# Fitting a nanobody to a Cro/CI family regulator

A surface that mixes greasy side chains with charged ones poses a chemical problem: a binder must cover the nonpolar parts without leaving charges cut off from both water and a partner. The site here, formed by helices and loops of a Cro/CI family transcriptional regulator from Pseudomonadota, was such a surface. All structures and binding outcomes below were computed, not measured.

Target sequence: MELKKYINNLERGGAKRLAETLGVSRSHLSQMASRRCPISPQRCVEIEVATDGCVSRQDLRPHDWSKIWPELTSNKPGSDQTRNHNV

Starting nanobody: QVQLQESGGGTVQPGGSLKLSCSAAPETSSRFNFMGWFRQAPGQEREFVAGIGRRIRITYYADSVKGRFTISRDNAMNAVYLQMNSVKAEDTAVYYCAADQFVFFGGPRPDPDYWGQGTQVTVSS

Predicted starting complex, target first:
């Protein structure tokens, strides 16, 4: 889910709590959500973890995530390490 | 307010082991993405011990317990556990279960929104 959409779906006060969780200002969170400032690879991981996977690193860096985290090209959400005969 | 119920506290010898449990009310399972443990010794401030996420199960530990304590979570039981190994006198405290909508990342931060009543752990020689 895109970060801006995720924040817009939070209950009242949720954006403030998310900003506190990330250790950023409300203004900085809003700028990241609107793509007005870059989101570092480390910040992408922090956001993915804080949102319990609702906003993924791929959602935050759609154009270059595979260059940063090449291991994710085969481990998309919903495909785990169970390679044996699940079919 | 949401109910968090700790159990498993008691007295343990130095170098011994103890397992703490915390269960959350079933209706809270989708809101408690973070669950974890804090502790408070007499005359000291409450400190973070360990935390874990619900879906992203990355674990977090205070430096003072890293390598000795293990946090785990059972989402079907809506419960979190703290396995305390190689306990020391400095681990004597009231241990509180805590929960929040957002997962703690990387260290100390504002207090979680939800707290249990606490369970006493005493390490005695």
């Amino acid at each position: 889910m895109e970060l801006k959409k995720y924040i817009n779906n939070l209950e009242r006060g949720g954006a403030k709590r998310l900003a506190e969780t990330l250790g950023v200002s409300r203004s900085h969170l809003s700028q990241m959500a609107s793509r007005r400032c870059p989101i570092s690879p480390q910040r992408c991981v922090e956001i993915e973890v804080a949102t319990d996977g609702c906003v993924s690193r791929q959602d935050l860096r759609p154009h270059d995530w595979s260059k940063i985290w090449p291991e994710l090209t085969s481990n998309k959400p919903g495909s785990d390490q169970t390679r044996n005969h699940n079919v | 307010q949401v109910q968090l119920q700790e159990s498993g506290g008691g007295t343990v010898q130095p170098g011994g082991s103890l397992k703490l449990s915390c269960s959350a009310a079933p209706e809270t399972s989708s809101r408690f993405n973070f669950m974890g443990w804090f502790r408070q010794a007499p005359g000291q401030e409450r400190e973070f011990v360990a935390g874990i996420g619900r879906r992203i199960r990355i674990t977090y530990y205070a430096d003072s317990v890293k390598g000795r304590f293990t946090i785990s979570r059972d989402n079907a039981m809506n419960a979190v556990y703290l396995q305390m190994n190689s306990v020391k006198a400095e681990d004597t405290a009231v241990y509180y279960c805590a929960a929040d909508q957002f997962v703690f990342f990387g260290g100390p931060r504002p207090d979680p929104d939800y707290w249990g009543q606490g369970t006493q752990v005493t390490v005695s020689s």

Numbering runs sequentially along each chain rather than following an antibody scheme. Every substitution was made in the nanobody, and each candidate was built from and compared with the best design so far.

## CDR3 against the target's helices

The first candidate carried p.Arg54His + p.Phe102Tyr. Arg54, in CDR2, had only grazed the target's Asp52, while Phe102, in CDR3, lay against the target's Tyr6, Leu10, Gly14, Arg17, Leu18 and Thr21. Owing to this pair, the predicted complex weakened greatly. No reliable pose emerged. A tyrosine hydroxyl may have been hard to bury in that largely nonpolar pocket, but His54 could have shared the blame.

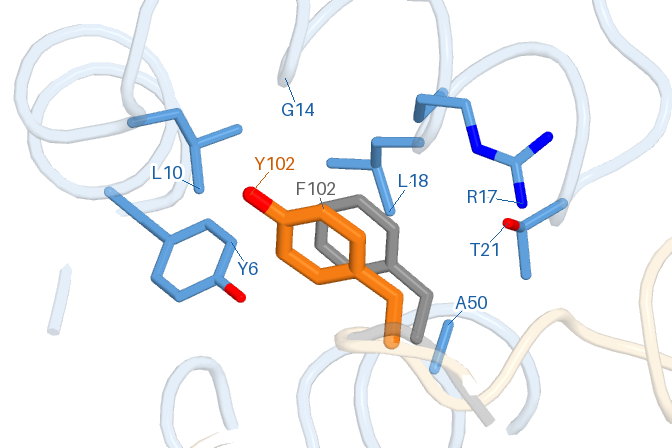
Position 102 with p.Phe102Tyr laid onto the earlier pose, showing the old side chain in gray, the new in orange, and target residues including Tyr6, Leu10 and Leu18 in blue. Here and below, any dashes link polar atoms that lie close in one sampled model; the description keeps to bonds found in a majority of the models.

Next, p.Phe102Trp + p.Asp111Asn changed the same ring along with a CDR3 aspartate that brushed the target's Arg17. Once these were made, the modelled interaction was severely undermined. The pose was again uncertain. Both larger rings may have overfilled the pocket, although neither was tested alone.

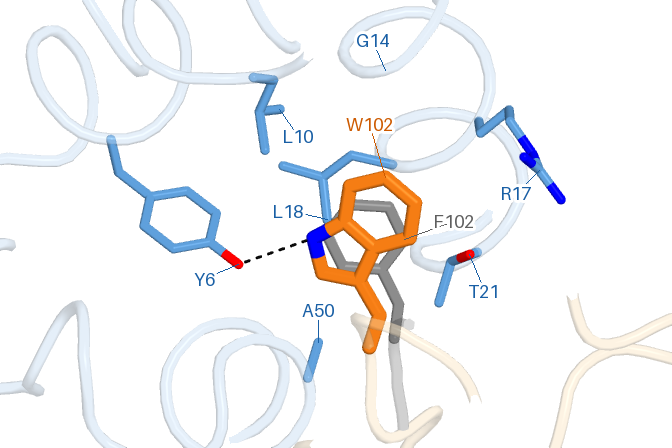
The site of p.Phe102Trp, with the target's Tyr6, Leu10, Arg17 and Leu18.

With p.Val103Ser, the change fell on a valine that rested on the target's Val49 and Ala50 and formed a backbone-to-backbone hydrogen bond with Ala50. Given serine here, the binder was predicted to bind worse. Ser103 only skimmed the target's Thr21, Val49 and Ala50. A small polar side chain probably covered this patch poorly, and new salt bridges, from Arg31 to the target's Glu11 and from Arg54 to its Asp52, did not compensate.

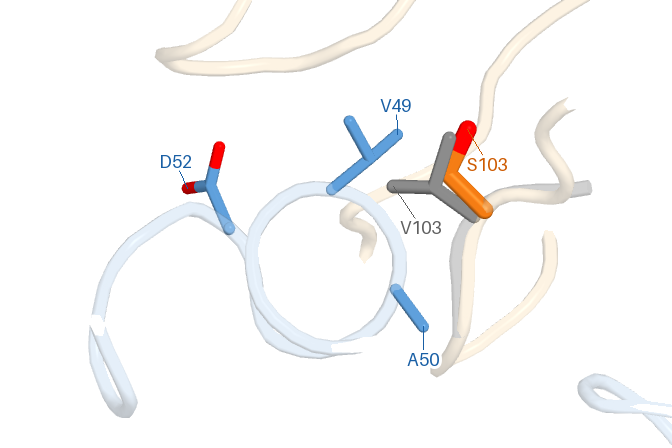
The substitution p.Val103Ser beside the target's Val49, Ala50 and Asp52.

The substitution p.Asp100Gly removed a carboxylate that formed a salt bridge with the target's Arg17. Per the model, it probably impaired recognition severely. Gly100 made no lasting contact, and the binder's Asp111 now sat near the target's like-charged Glu20. Losing the charge pair was the likely cause, perhaps compounded by glycine loosening the loop.

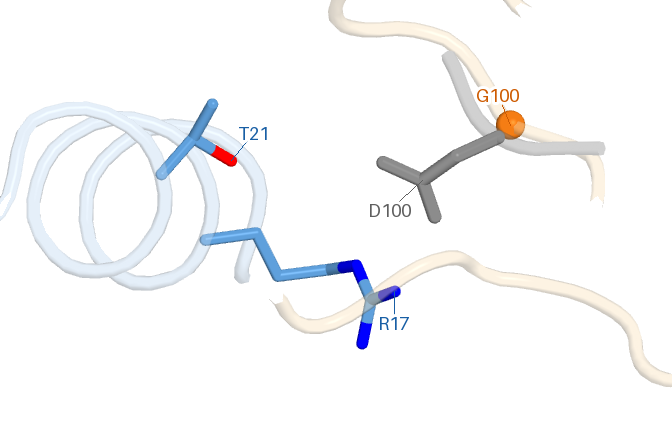
The site of p.Asp100Gly, with the target's Arg17 and Thr21.

## CDR2 beside the target's Asp52

The candidate p.Arg54Trp replaced the arginine that grazed the target's Asp52. Given this substitution, the model expected diminished binding. Trp54 made a backbone hydrogen bond to Asp52 and the binder's Ile58 reached the target's Val49, but Phe105 lost its packing on the target's Glu46. The bulky ring may have improved one side of the fit at the other's expense.

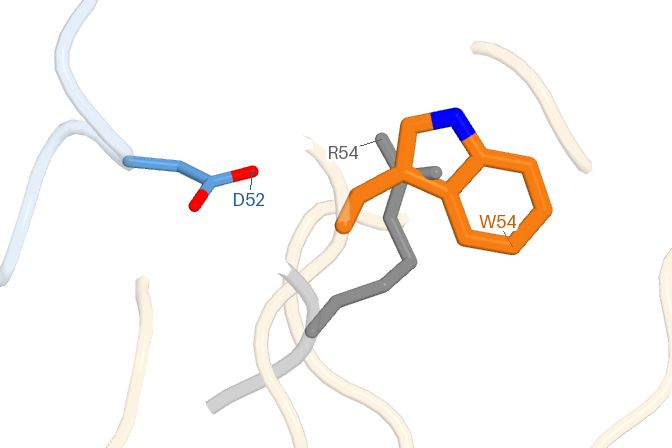
The substitution p.Arg54Trp near the target's Asp52.

In p.Gly53Ala + p.Arg57Gly, the binder's Gly53 had lightly touched the target's Asp52, and Arg57 had no persistent contact. Owing to these substitutions, the predicted complex strengthened, and this became the best design so far. Ala53 still only grazed Asp52, Gly57 made no steady contact, and Ile56 stopped packing on the target's Glu48 and Gly53. Contacts did not explain the gain. Alanine restricts a backbone while glycine frees it, so the pair may have reshaped CDR2, but neither could be credited alone.

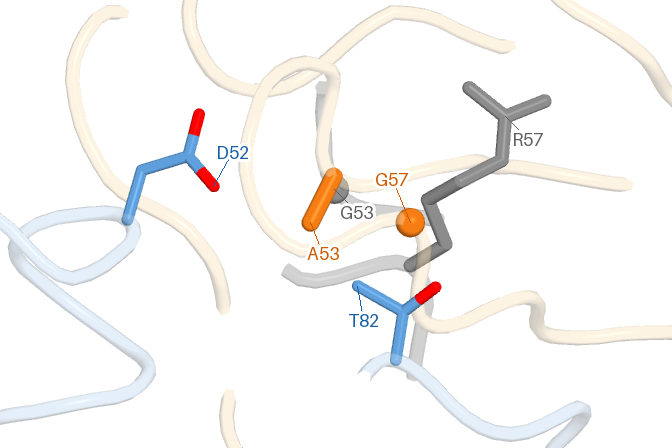
The pair p.Gly53Ala + p.Arg57Gly, with the target's Asp52 and Thr82.

## Further along CDR3

Pro108 had no steady partner, while Arg109 hydrogen-bonded to the target's Thr21 despite lying near its positive Arg17. Once p.Pro108Leu + p.Arg109Gln was made, the predicted interaction was badly undermined. The pose shifted, and neither new residue held a contact. Any relief from charge repulsion was apparently outweighed by losing the hydrogen bond, the proline's rigidity, or both.

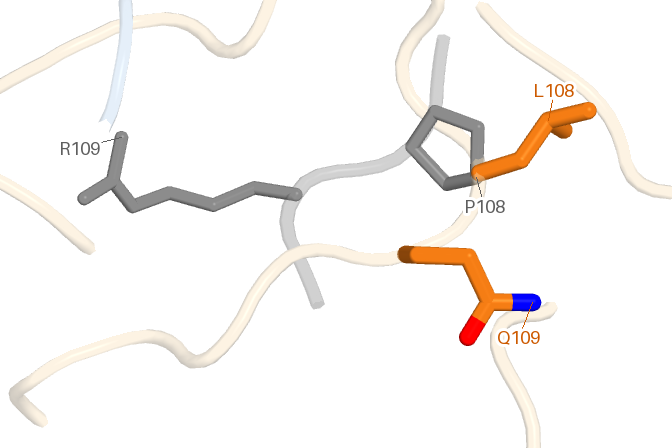
The pair p.Pro108Leu + p.Arg109Gln, with the earlier binder laid onto the new pose and no target residue close enough to draw.

The substitution p.Phe105Pro replaced a ring lying against the target's Val45, Glu46 and Val49. With proline there, the binder was expected to bind better, and this became the best design so far. The pose moved, and Pro105 kept the packing on Glu46 and Val49 while giving up Val45. A compact, rigid residue may have settled CDR3 into a better fit, even while touching less.

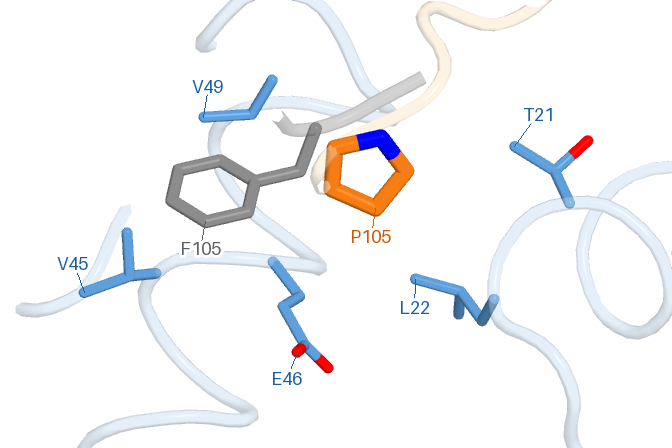
The substitution p.Phe105Pro beside the target's Val45, Glu46 and Val49.

## The side chains of CDR2

The candidate p.Ile56Thr changed a residue that packed on the target's Asp52 and hydrogen-bonded to it through the backbone. Per the model, threonine probably impaired recognition. Thr56 kept both contacts and added another hydrogen bond to Asp52, while Asp113 gained packing on the target's Arg17. The new bond may not have repaid the cost of stripping water from polar groups.

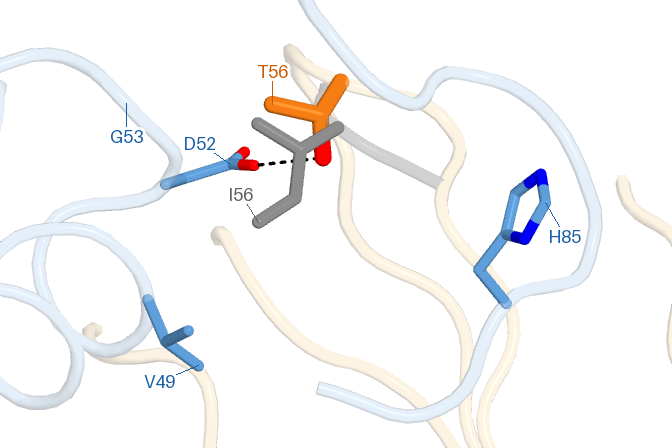
The site of p.Ile56Thr, with the target's Val49, Asp52 and Gly53.

Arg54 by now made a backbone hydrogen bond to the target's Asp52. Given p.Arg54Leu, the model expected essentially unaltered binding, and the substitution was not kept. Leu54 only brushed Asp52 and Val103 lost its packing there, but Arg55 gained a salt bridge to it. These changes may have balanced, suggesting that position 54 did not need a charge.

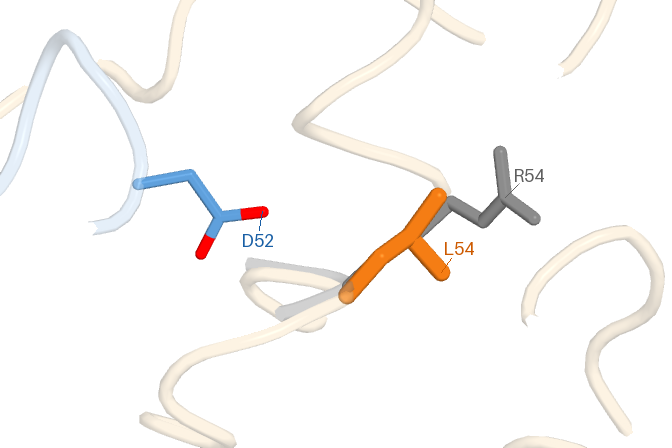
The substitution p.Arg54Leu near the target's Asp52.

The pair p.Arg54Leu + p.Ile56Arg altered that arginine and the isoleucine packed on the target's Asp52, both of which had bonded to Asp52 through the backbone. Owing to this pair, the modelled complex weakened. Both backbone bonds survived, and Arg56 formed salt bridges with the target's Glu48 and Asp52 while packing on its Asp52 and Gly53. Since Leu54 alone had been neutral, Arg56 was the likelier cause. As with threonine, added polar contacts seemed a poor trade for isoleucine.

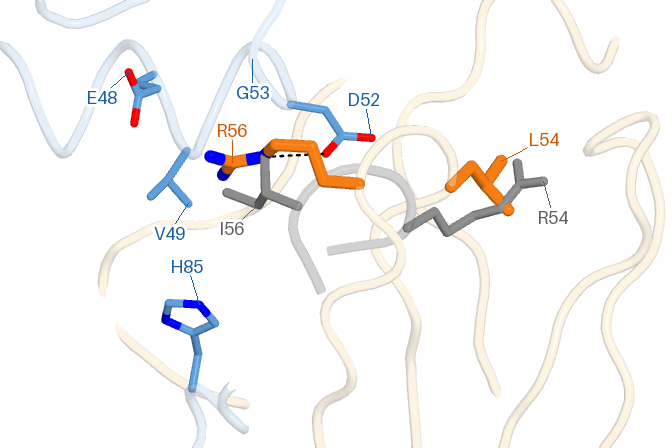
The pair p.Arg54Leu + p.Ile56Arg, with the target's Glu48, Asp52 and Gly53.

## CDR1 and its neighbouring loops

In p.Asn33Leu + p.Pro110Arg, Asn33 of CDR1 had rested on the target's Asp52, and Pro110 of CDR3 no longer had a steady contact. Once both were replaced, the predicted interaction was undermined. Leu33 packed on the target's Thr51 and Asp52, while Arg110 found no partner. Phe102 left the target's Gly14, and the hydrogen bonds from Arg109 to its Thr21 and from Asp111 to its Arg17 disappeared, suggesting a disturbed CDR3.

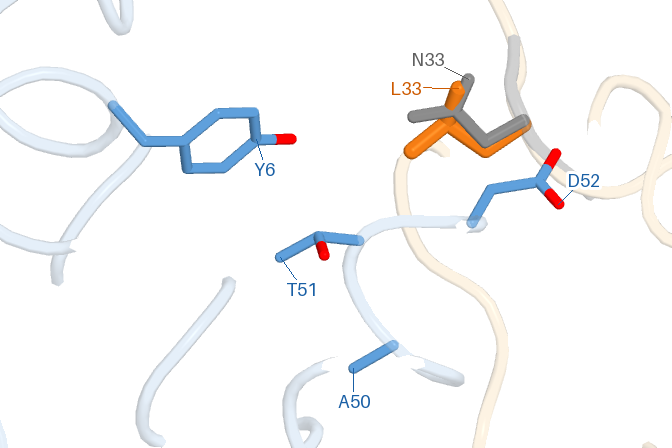
The site of p.Asn33Leu, with the target's Tyr6, Ala50, Thr51 and Asp52.

The next candidate made p.Pro110Arg alone, at that same noncontacting position. With this substitution, the binder was predicted to bind far worse. Arg110 again held no contact, yet Asp100 lost its salt bridge to the target's Arg17, and Phe102 and Val103 lost packing on its Gly14 and Asp52, respectively. Proline had probably braced the loop, and Leu33 may have softened its loss in the previous candidate.

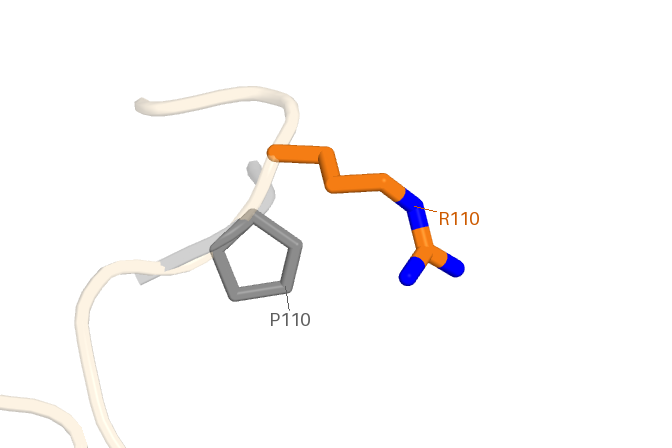
The site of p.Pro110Arg, with no target residue close enough to draw.

The pair p.Asn33Leu + p.Phe104Pro changed the asparagine on the target's Asp52 and a CDR3 ring that grazed its Thr21. Per the model, this probably impaired recognition. Leu33 again reached the target's Thr51, and Pro104 still only grazed Thr21. Ile58 and Asp113 gained packing on the target's Val49 and Arg17, while Arg109 traded its bond to Thr21 for one to the target's Glu20 backbone. Adjacent prolines may have strained CDR3, but the substitutions' effects could not be separated.

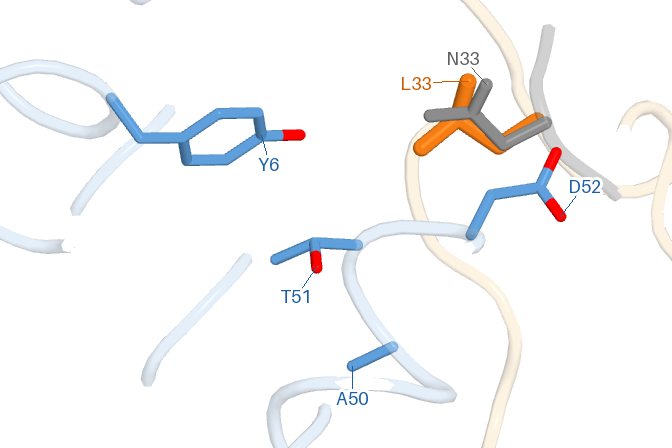
The substitution p.Asn33Leu beside the target's Ala50, Thr51 and Asp52.

Arg55 and Ile56 each packed on the target's Asp52 and bonded to it through the backbone. Given p.Arg55His + p.Ile56His, the model expected greatly diminished binding. No dependable pose was found. Histidine is mostly uncharged yet polar, so it may have replaced neither arginine's charge nor isoleucine's greasy surface.

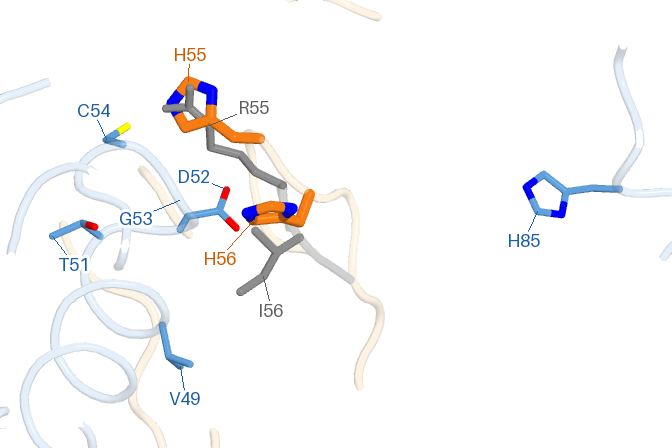
The pair p.Arg55His + p.Ile56His, with the target's Thr51, Asp52 and Gly53.

In p.Arg31Lys + p.Val103Leu, Arg31 of CDR1 had formed a salt bridge with the target's Glu11. Val103 had packed on the target's Val49, Ala50 and Asp52, with a backbone bond to Ala50. Owing to this pair, the predicted complex weakened sharply. Lys31 kept the bridge, and Leu103 kept the backbone bond but packed only on Val49. Asn33 gained a bond to the Ala50 backbone, whereas Asp100, Phe102 and Arg109 lost their respective contacts with the target's Arg17, Gly14 and Thr21. The longer leucine may have displaced CDR3, though it was not tested alone.

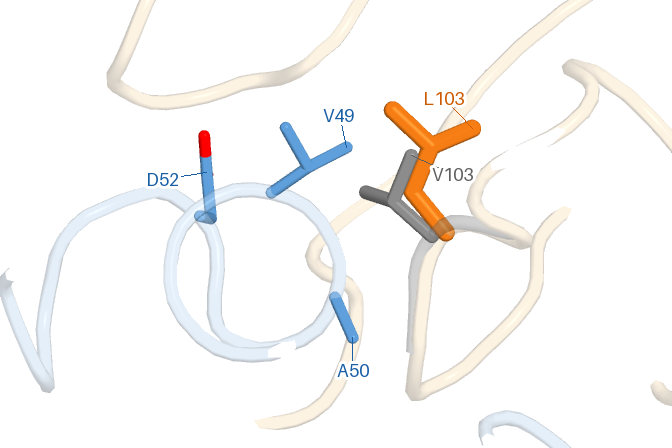
The site of p.Val103Leu, with the target's Val49, Ala50 and Asp52.

## What the target wants

The best design overall carried p.Gly53Ala + p.Arg57Gly + p.Phe105Pro. It had a confidently modelled interface and was predicted to bind far better than the starting nanobody.

Final sequence: QVQLQESGGGTVQPGGSLKLSCSAAPETSSRFNFMGWFRQAPGQEREFVAGIARRIGITYYADSVKGRFTISRDNAMNAVYLQMNSVKAEDTAVYYCAADQFVFPGGPRPDPDYWGQGTQVTVSS

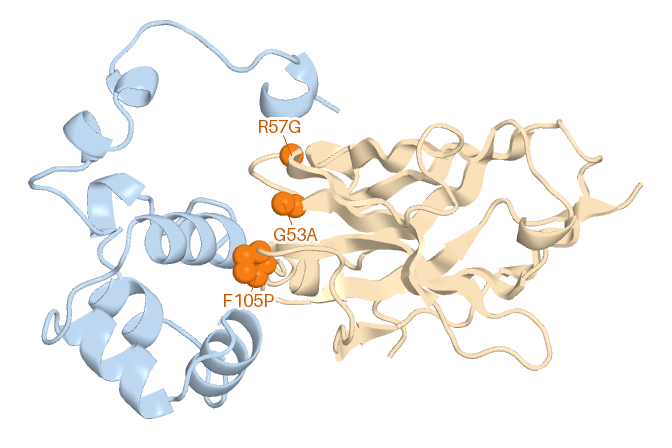
The final complex, with the target in pale blue, the binder in pale orange and the side chains that differ from the start as orange spheres.

The predictions favored a closely fitted nonpolar centre in CDR3: phenylalanine at 102 in the target's pocket around Tyr6, Leu10 and Leu18, valine at 103 on its Val49 and Ala50, and proline at 105 on its Glu46 and Val49. They also favored an acid at 100 facing the target's Arg17, which Asp111 and Asp113 engaged as well. Arg31 paired with the target's Glu11, and Arg109 bonded to its Thr21.

Around the target's Asp52, the preferred CDR2 offered backbone hydrogen bonds from positions 54 to 56, with nonpolar isoleucine at 56 and the Ala53 and Gly57 pair alongside. Position 54 accepted leucine as well as arginine.

The predictions argued against serine at 103, polar or charged residues at 56, tryptophan at 54, and losing Asp100 or Pro110. Larger residues at 102 and 103 also looked risky, although they appeared only alongside other substitutions. Throughout, the shape of the loops seemed to matter more than added contacts.